# Mutating an antibody Fv against a DUF1934 protein

The target is a DUF1934 domain-containing protein from Bacillota.

Target sequence: MAEHVQITVRSTSRFGGQEDQLIFRGTGTLEKLPEGWHLRYEAANEADGSAIVSDVKLETATHRAVVINEADSGGYGLLLDPKTPTATRIDGGDGGSLTLNVVTQEVAWQLSRQGHGFITLAYTLLIGTQPLSVLRVELTLTKEENRT

Starting Fv, with each chain numbered sequentially: VH: EVQLQESGPSLVKPSQTLSLTCSVTGDTSSELYWSWIRKFPGNKLEYMGYIDDDGDTDYHPSLKSRISITRDTSKNQYYLQLNSVTTEDTATYYCASYDLKVWGAGTTVTVSS VL: DIVLTQSPATLSVTPGDSVSLSCRASQSIYFSLHWYQQKSHESPRLLIKYESIRVSGIPSRFSGSGSGTDFTLSINSVETEDFGMYFCQQWLFNEITFGGGTKLEIK

All structures and binding effects here are computed predictions, not measurements.

## Design 1: heavy D99N

Heavy D99, in CDR-H3, sits near the like-charged target E35. The model suggests that D99N leaves affinity far lower than in the starting design. No reliable pose emerges, so the contacts cannot explain why removing an apparent repulsion costs so much.

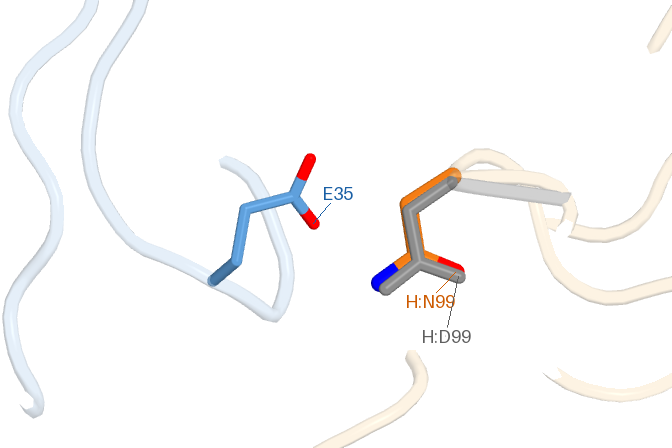
Heavy D99N near target E35, overlaid on the earlier pose, with the old side chain gray, the new one orange and the target blue. Each close-up shows one of several predicted models, with close polar atoms joined by dashes; the text goes by what most predictions agree on, which may be fewer bonds.

## Design 2: heavy D56S

Heavy D56, in CDR-H2, rests against target M1. Per the model, binding after D56S moves downward, and the start remains the current lead. The pose is uncertain, though serine may be too short to keep that packing.

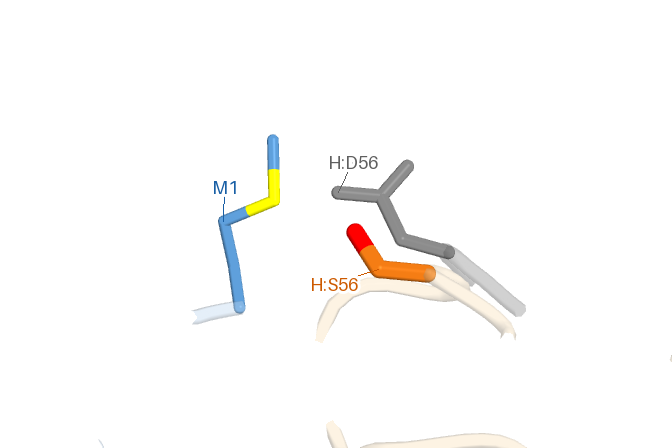
Heavy D56S beside target M1.

## Design 3: heavy D52F and light L92Y

Heavy D52, in CDR-H2, packs against target M1 and hydrogen-bonds to its backbone, close to target E31. Light L92, in CDR-L3, touches target I68. When D52F and L92Y enter the current lead, predicted binding declines sharply, with no dependable pose. Phenylalanine cannot supply the hydrogen bond, but either larger side chain could be responsible.

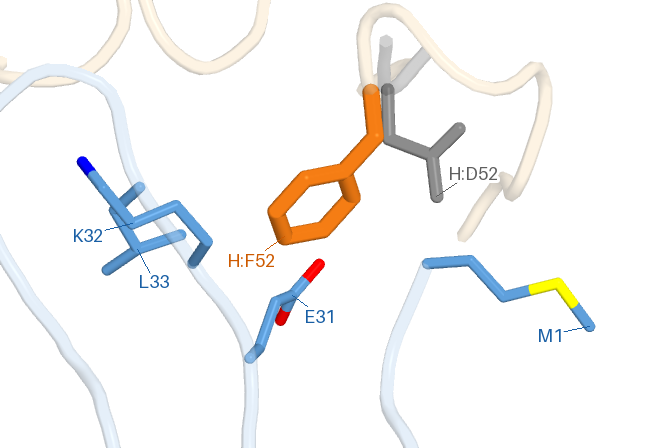
Heavy D52F overlaid on the earlier pose, with target M1, E31, K32 and L33.

## Design 4: heavy D53N

Heavy D53, in CDR-H2, forms a salt bridge with target R113. What is modeled here is D53N, and it appears to impair binding severely. The complex has no trustworthy pose, but asparagine is nearly the same size as aspartate, which points to the lost charge.

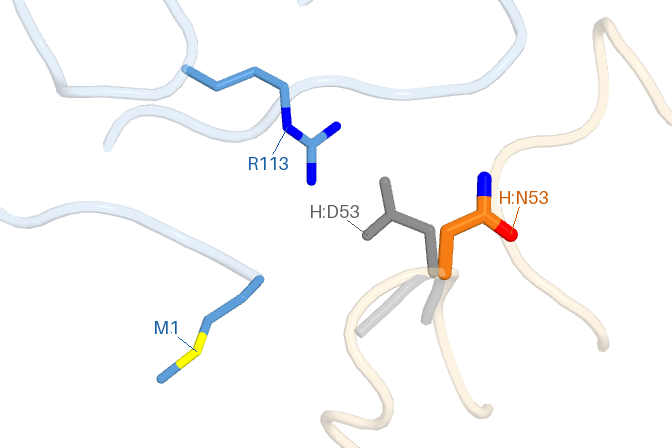
Heavy D53N overlaid on the earlier pose, with target M1 and R113.

## Design 5: heavy L32D

Heavy L32, in CDR-H1, has no consistent contact with the target. The L32D change seems to help predicted binding, and this design becomes the current lead. The aspartate only grazes target P34, too little to explain the gain.

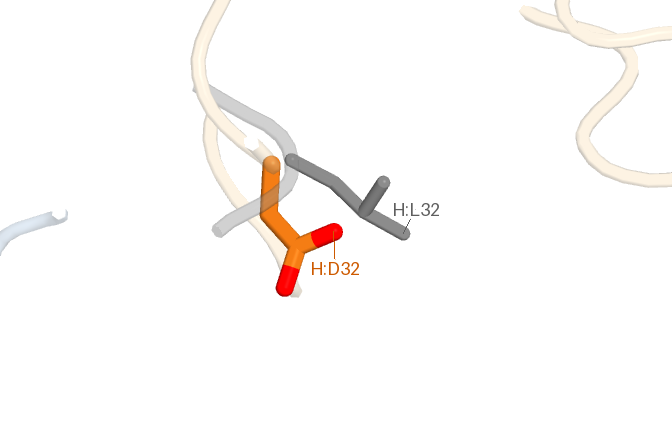
Heavy L32D, with no target residue near enough to draw.

## Design 6: light F93Y

Light F93, in CDR-L3, lies against target R40, D55, I68 and E70. The F93Y variant brings no real gain or loss in predicted binding, so the current lead stays. Tyrosine keeps the packing and adds a hydrogen bond to target E70. Heavy Y33 meanwhile loses its hydrogen bond and packing with target E31, which may offset that addition.

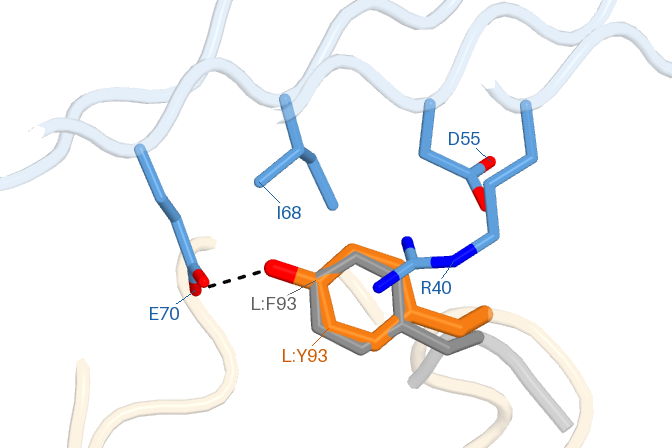
Light F93Y among target R40, D55, I68 and E70.

## Design 7: heavy D99N and light F93R

Heavy D99 neighbors target E35, while light F93 covers the largely charged patch of target R40, D55, I68 and E70. The model suggests that D99N with F93R leaves affinity higher than before, making this the current lead.

Light R93 forms salt bridges with target D55 and E70, although it lies against the like-charged R40. Heavy N99 only brushes target E35. Heavy D54 gains a salt bridge to target R113, while light K49 loses one to target E59 and heavy Y33 lets go of target E31. Arginine plausibly suits the acidic pair, but it is not tested alone, and D99N fares very differently here than on the starting design.

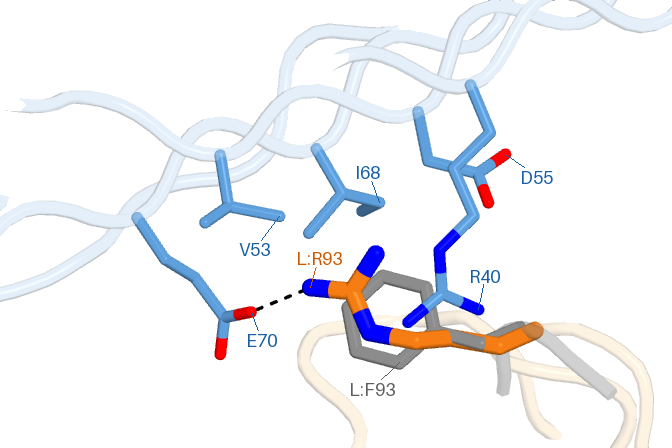
Light F93R with target R40, V53, D55, I68 and E70.

## Design 8: light S32M and light W91G

Light S32, in CDR-L1, scarcely reaches target I68, and the backbone of light W91, in CDR-L3, hydrogen-bonds to target K57. Per the model, binding after S32M and W91G moves upward, and both are carried forward.

Light M32 packs against target V66, while light G91 only skims target K57. Light Y50 gains a hydrogen bond to target E59 and packing against E59 and R64. Methionine may fill out the hydrophobic contact while the missing tryptophan lets the chain settle, but their contributions cannot be separated.

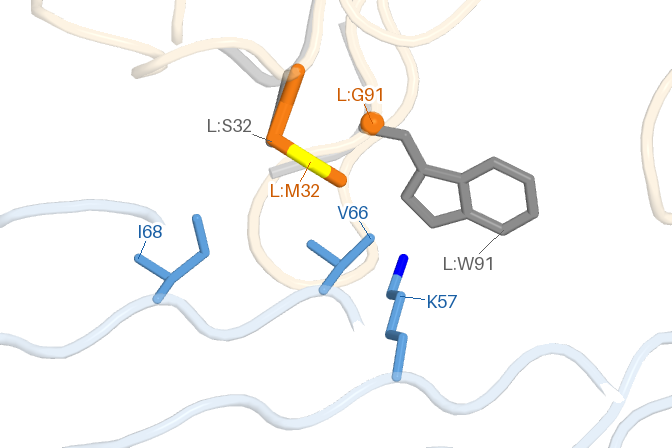
Light S32M and W91G with target K57, V66 and I68.

## Design 9: heavy Y33A and light N94Y

Heavy Y33, in CDR-H1, hydrogen-bonds to the backbone of target K32 and packs against target L33 and P34. Light N94, in CDR-L3, hydrogen-bonds to target H38. When Y33A and N94Y enter the current lead, predicted binding declines steeply. Alanine retains only target P34, and light Y94 just grazes target E70. Each position gives up its hydrogen bond, so both may contribute.

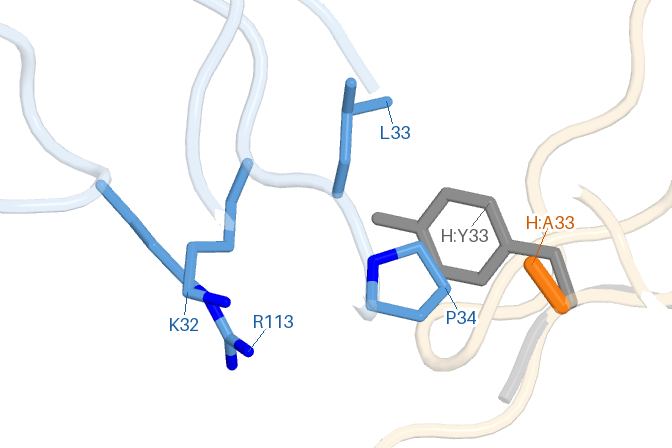
Heavy Y33A with target K32, L33, P34 and R113.

## Design 10: light F31H, Y50R and R93Y

Light F31, in CDR-L1, covers target V66, G77, L78 and L79. Light Y50, in CDR-L2, packs against target E59, R64 and V66 and hydrogen-bonds to E59. Light R93 lies against target R40 and pairs with E70. Modeled together, F31H, Y50R and R93Y appear to impair binding.

The Fv adopts a different pose. Light H31 brushes target E106 and R136, light R50 meets target F118, and light Y93 lies against target H63 and V107 through W109. Making the aromatic positions 31 and 50 more polar may undermine the original site.

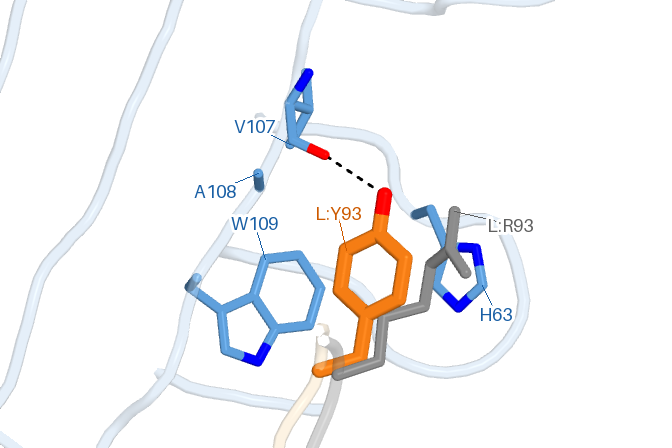
Light R93Y with target H63, V107, A108 and W109, the old binder overlaid on the new pose.

## Design 11: heavy Y33A, light R54L and light N94K

Heavy Y33 holds target K32 through P34, light N94 bonds to target H38, and light R54, in CDR-L2, makes no lasting contact. Combining Y33A, R54L and N94K seems to hurt predicted binding badly.

Light K94 gains a salt bridge to target E31, and light L54 stays clear of the target. Heavy A33 keeps only target P34, heavy D53 loses target R113, and heavy Y98 loses target L33. Removing the tyrosine may loosen the surrounding heavy-chain contacts, although light N94 is again replaced alongside it.

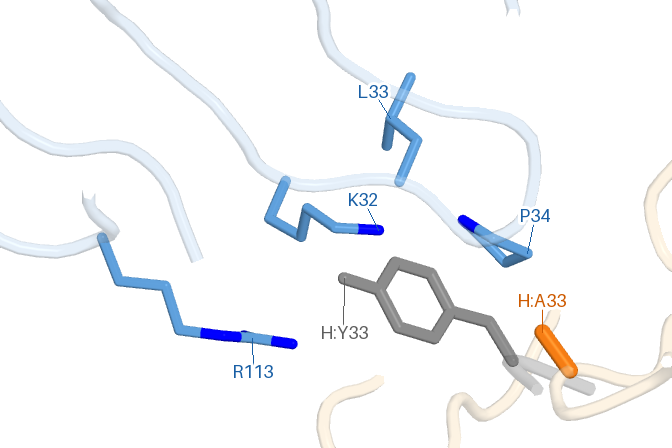
Heavy Y33A beside target K32, L33, P34 and R113.

## Design 12: heavy T28V, light I53E and light E95P

Light I53, in CDR-L2, packs against target L79. Heavy T28, in CDR-H1, and light E95, in CDR-L3, have no stable target contacts. The variant with T28V, I53E and E95P is a keeper: it is predicted to bind better and becomes the current lead.

Light E53 trades its packing for a salt bridge with target R64, while heavy V28 and light P95 remain out of contact. Light G91 gains a backbone hydrogen bond to target K57, but light N94 loses target H38 and heavy D32 loses target P34. The new charge pair is a plausible cause, though effects on loop shape cannot be excluded.

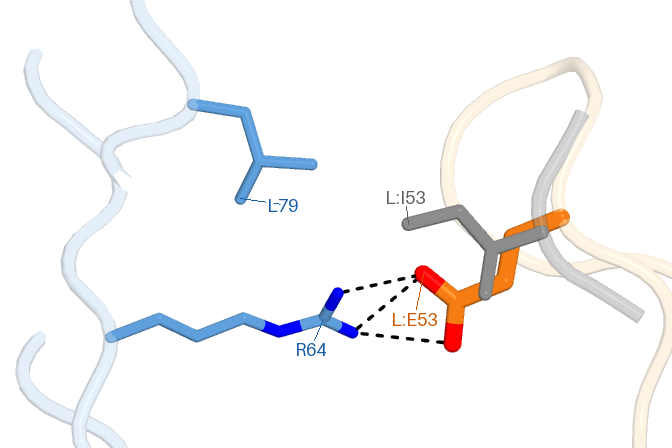
Light I53E with target R64 and L79.

## Design 13: heavy D53Q, heavy D56I and light F31L

Heavy D53 pairs with target R113, heavy D56 touches target M1, and light F31 spans target V66 and G77 through L79. The model suggests that D53Q, D56I and F31L leave affinity lower than in the current lead.

Heavy I56 keeps its contact, but heavy Q53 hardly reaches target R113. Light L31 misses target L78, and light M32 slips off target V66. The lost charge echoes design 4, and thinner packing may add to the cost.

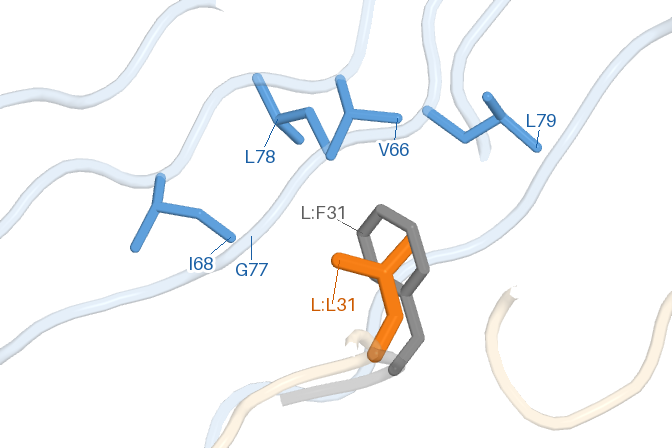
Light F31L with target V66, I68, G77, L78 and L79.

## Design 14: heavy Y33M and light Y50Q

Heavy Y33 bonds to the target K32 backbone and covers L33 and P34. Light Y50 bonds to target E59 and covers E59, R64 and V66. Per the model, binding after Y33M and Y50Q moves downward.

Heavy M33 keeps the packing without the hydrogen bond. Light Q50 hydrogen-bonds to target E59 and R64 but loses the packing, and light M32 leaves target V66. Each replacement seems to do only part of a tyrosine's job.

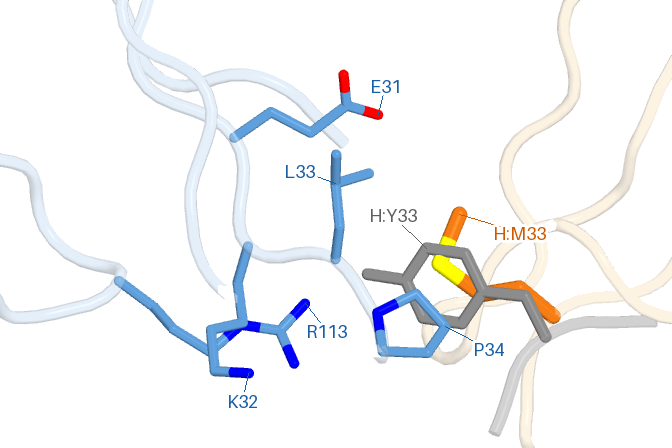
Heavy Y33M with target E31, K32, L33, P34 and R113.

## Design 15: heavy D58W, light F31M and light R93N

Heavy D58, in CDR-H2, grazes target M1. Light F31 covers the patch around target V66, and light R93 pairs with target D55 and E70. When D58W, F31M and R93N enter the current lead, predicted binding declines.

Neither heavy W58 nor light N93 holds a target contact. Light M31 exchanges target V66 for I68, and light Y50 stops packing against target E59 and R64. The lost salt bridges are a likely factor, though not an isolated one.

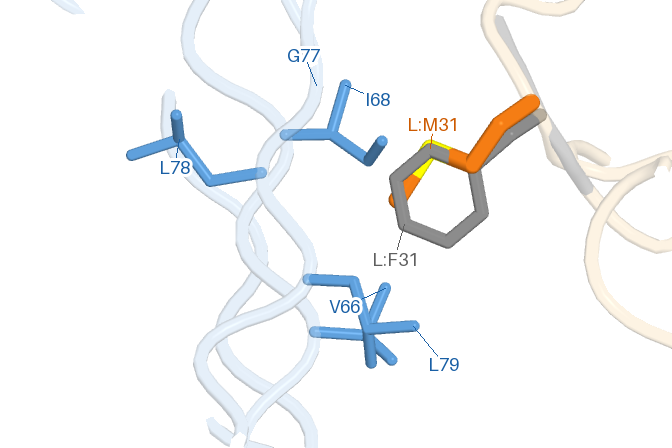
Light F31M with target V66, I68, G77, L78 and L79.

## Design 16: heavy Y33L and heavy T57Y

Heavy Y33 engages target K32 through P34, and heavy T57, in CDR-H2, lightly touches target M1. Modeled as a pair, Y33L and T57Y appear to impair binding greatly.

Leucine keeps only target L33, and heavy Y57 finds no steady partner. Heavy D52 also ends up near the like-charged target E31. As with alanine and methionine at heavy 33, the missing hydrogen bond to target K32 may matter.

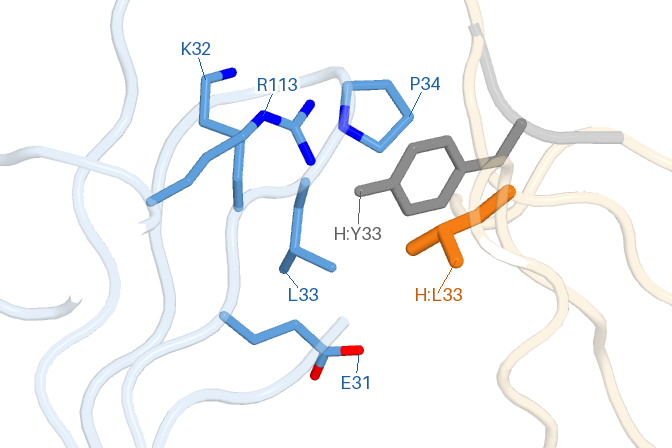
Heavy Y33L with target E31, K32, L33, P34 and R113.

## The final design

Design 12 is the best overall, with a confidently modeled interface and far better predicted binding than the start. It carries heavy T28V, L32D and D99N, and light S32M, I53E, W91G, F93R and E95P.

Final sequence: VH: EVQLQESGPSLVKPSQTLSLTCSVTGDVSSEDYWSWIRKFPGNKLEYMGYIDDDGDTDYHPSLKSRISITRDTSKNQYYLQLNSVTTEDTATYYCASYNLKVWGAGTTVTVSS VL: DIVLTQSPATLSVTPGDSVSLSCRASQSIYFMLHWYQQKSHESPRLLIKYESERVSGIPSRFSGSGSGTDFTLSINSVETEDFGMYFCQQGLRNPITFGGGTKLEIK

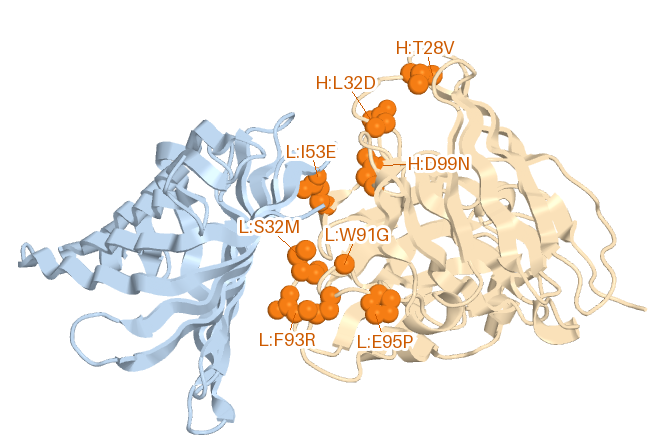
The final complex, with the target pale blue, the Fv pale orange and side chains that differ from the start as orange spheres.

## What the predictions favor against this target

On the heavy chain, the predictions favor an acid at 53 facing target R113, supported by D54, with D52 and D56 at target M1. Tyrosine suits heavy 33, where it bonds to the target K32 backbone and joins heavy Y98 against target L33 and P34. Aspartate is preferred to leucine at heavy 32, for reasons the contacts do not reveal.

On the light chain, they favor aromatic and hydrophobic side chains over the target strands around V66, I68 and G75 through L79, supplied by Y30, F31, M32, Y50 and L92. The best design borders this packing with complementary charges: light E53 for target R64, and light R93 for target D55 and E70.

The clearest changes to avoid are neutralizing heavy D53 and shortening heavy D56 to serine. Every design that replaces heavy Y33, light F31 or light Y50 is also predicted to bind worse, though always with other mutations present. Removing a like-charge pair is no guaranteed gain, as heavy D99N appears favorable only in combination with other changes.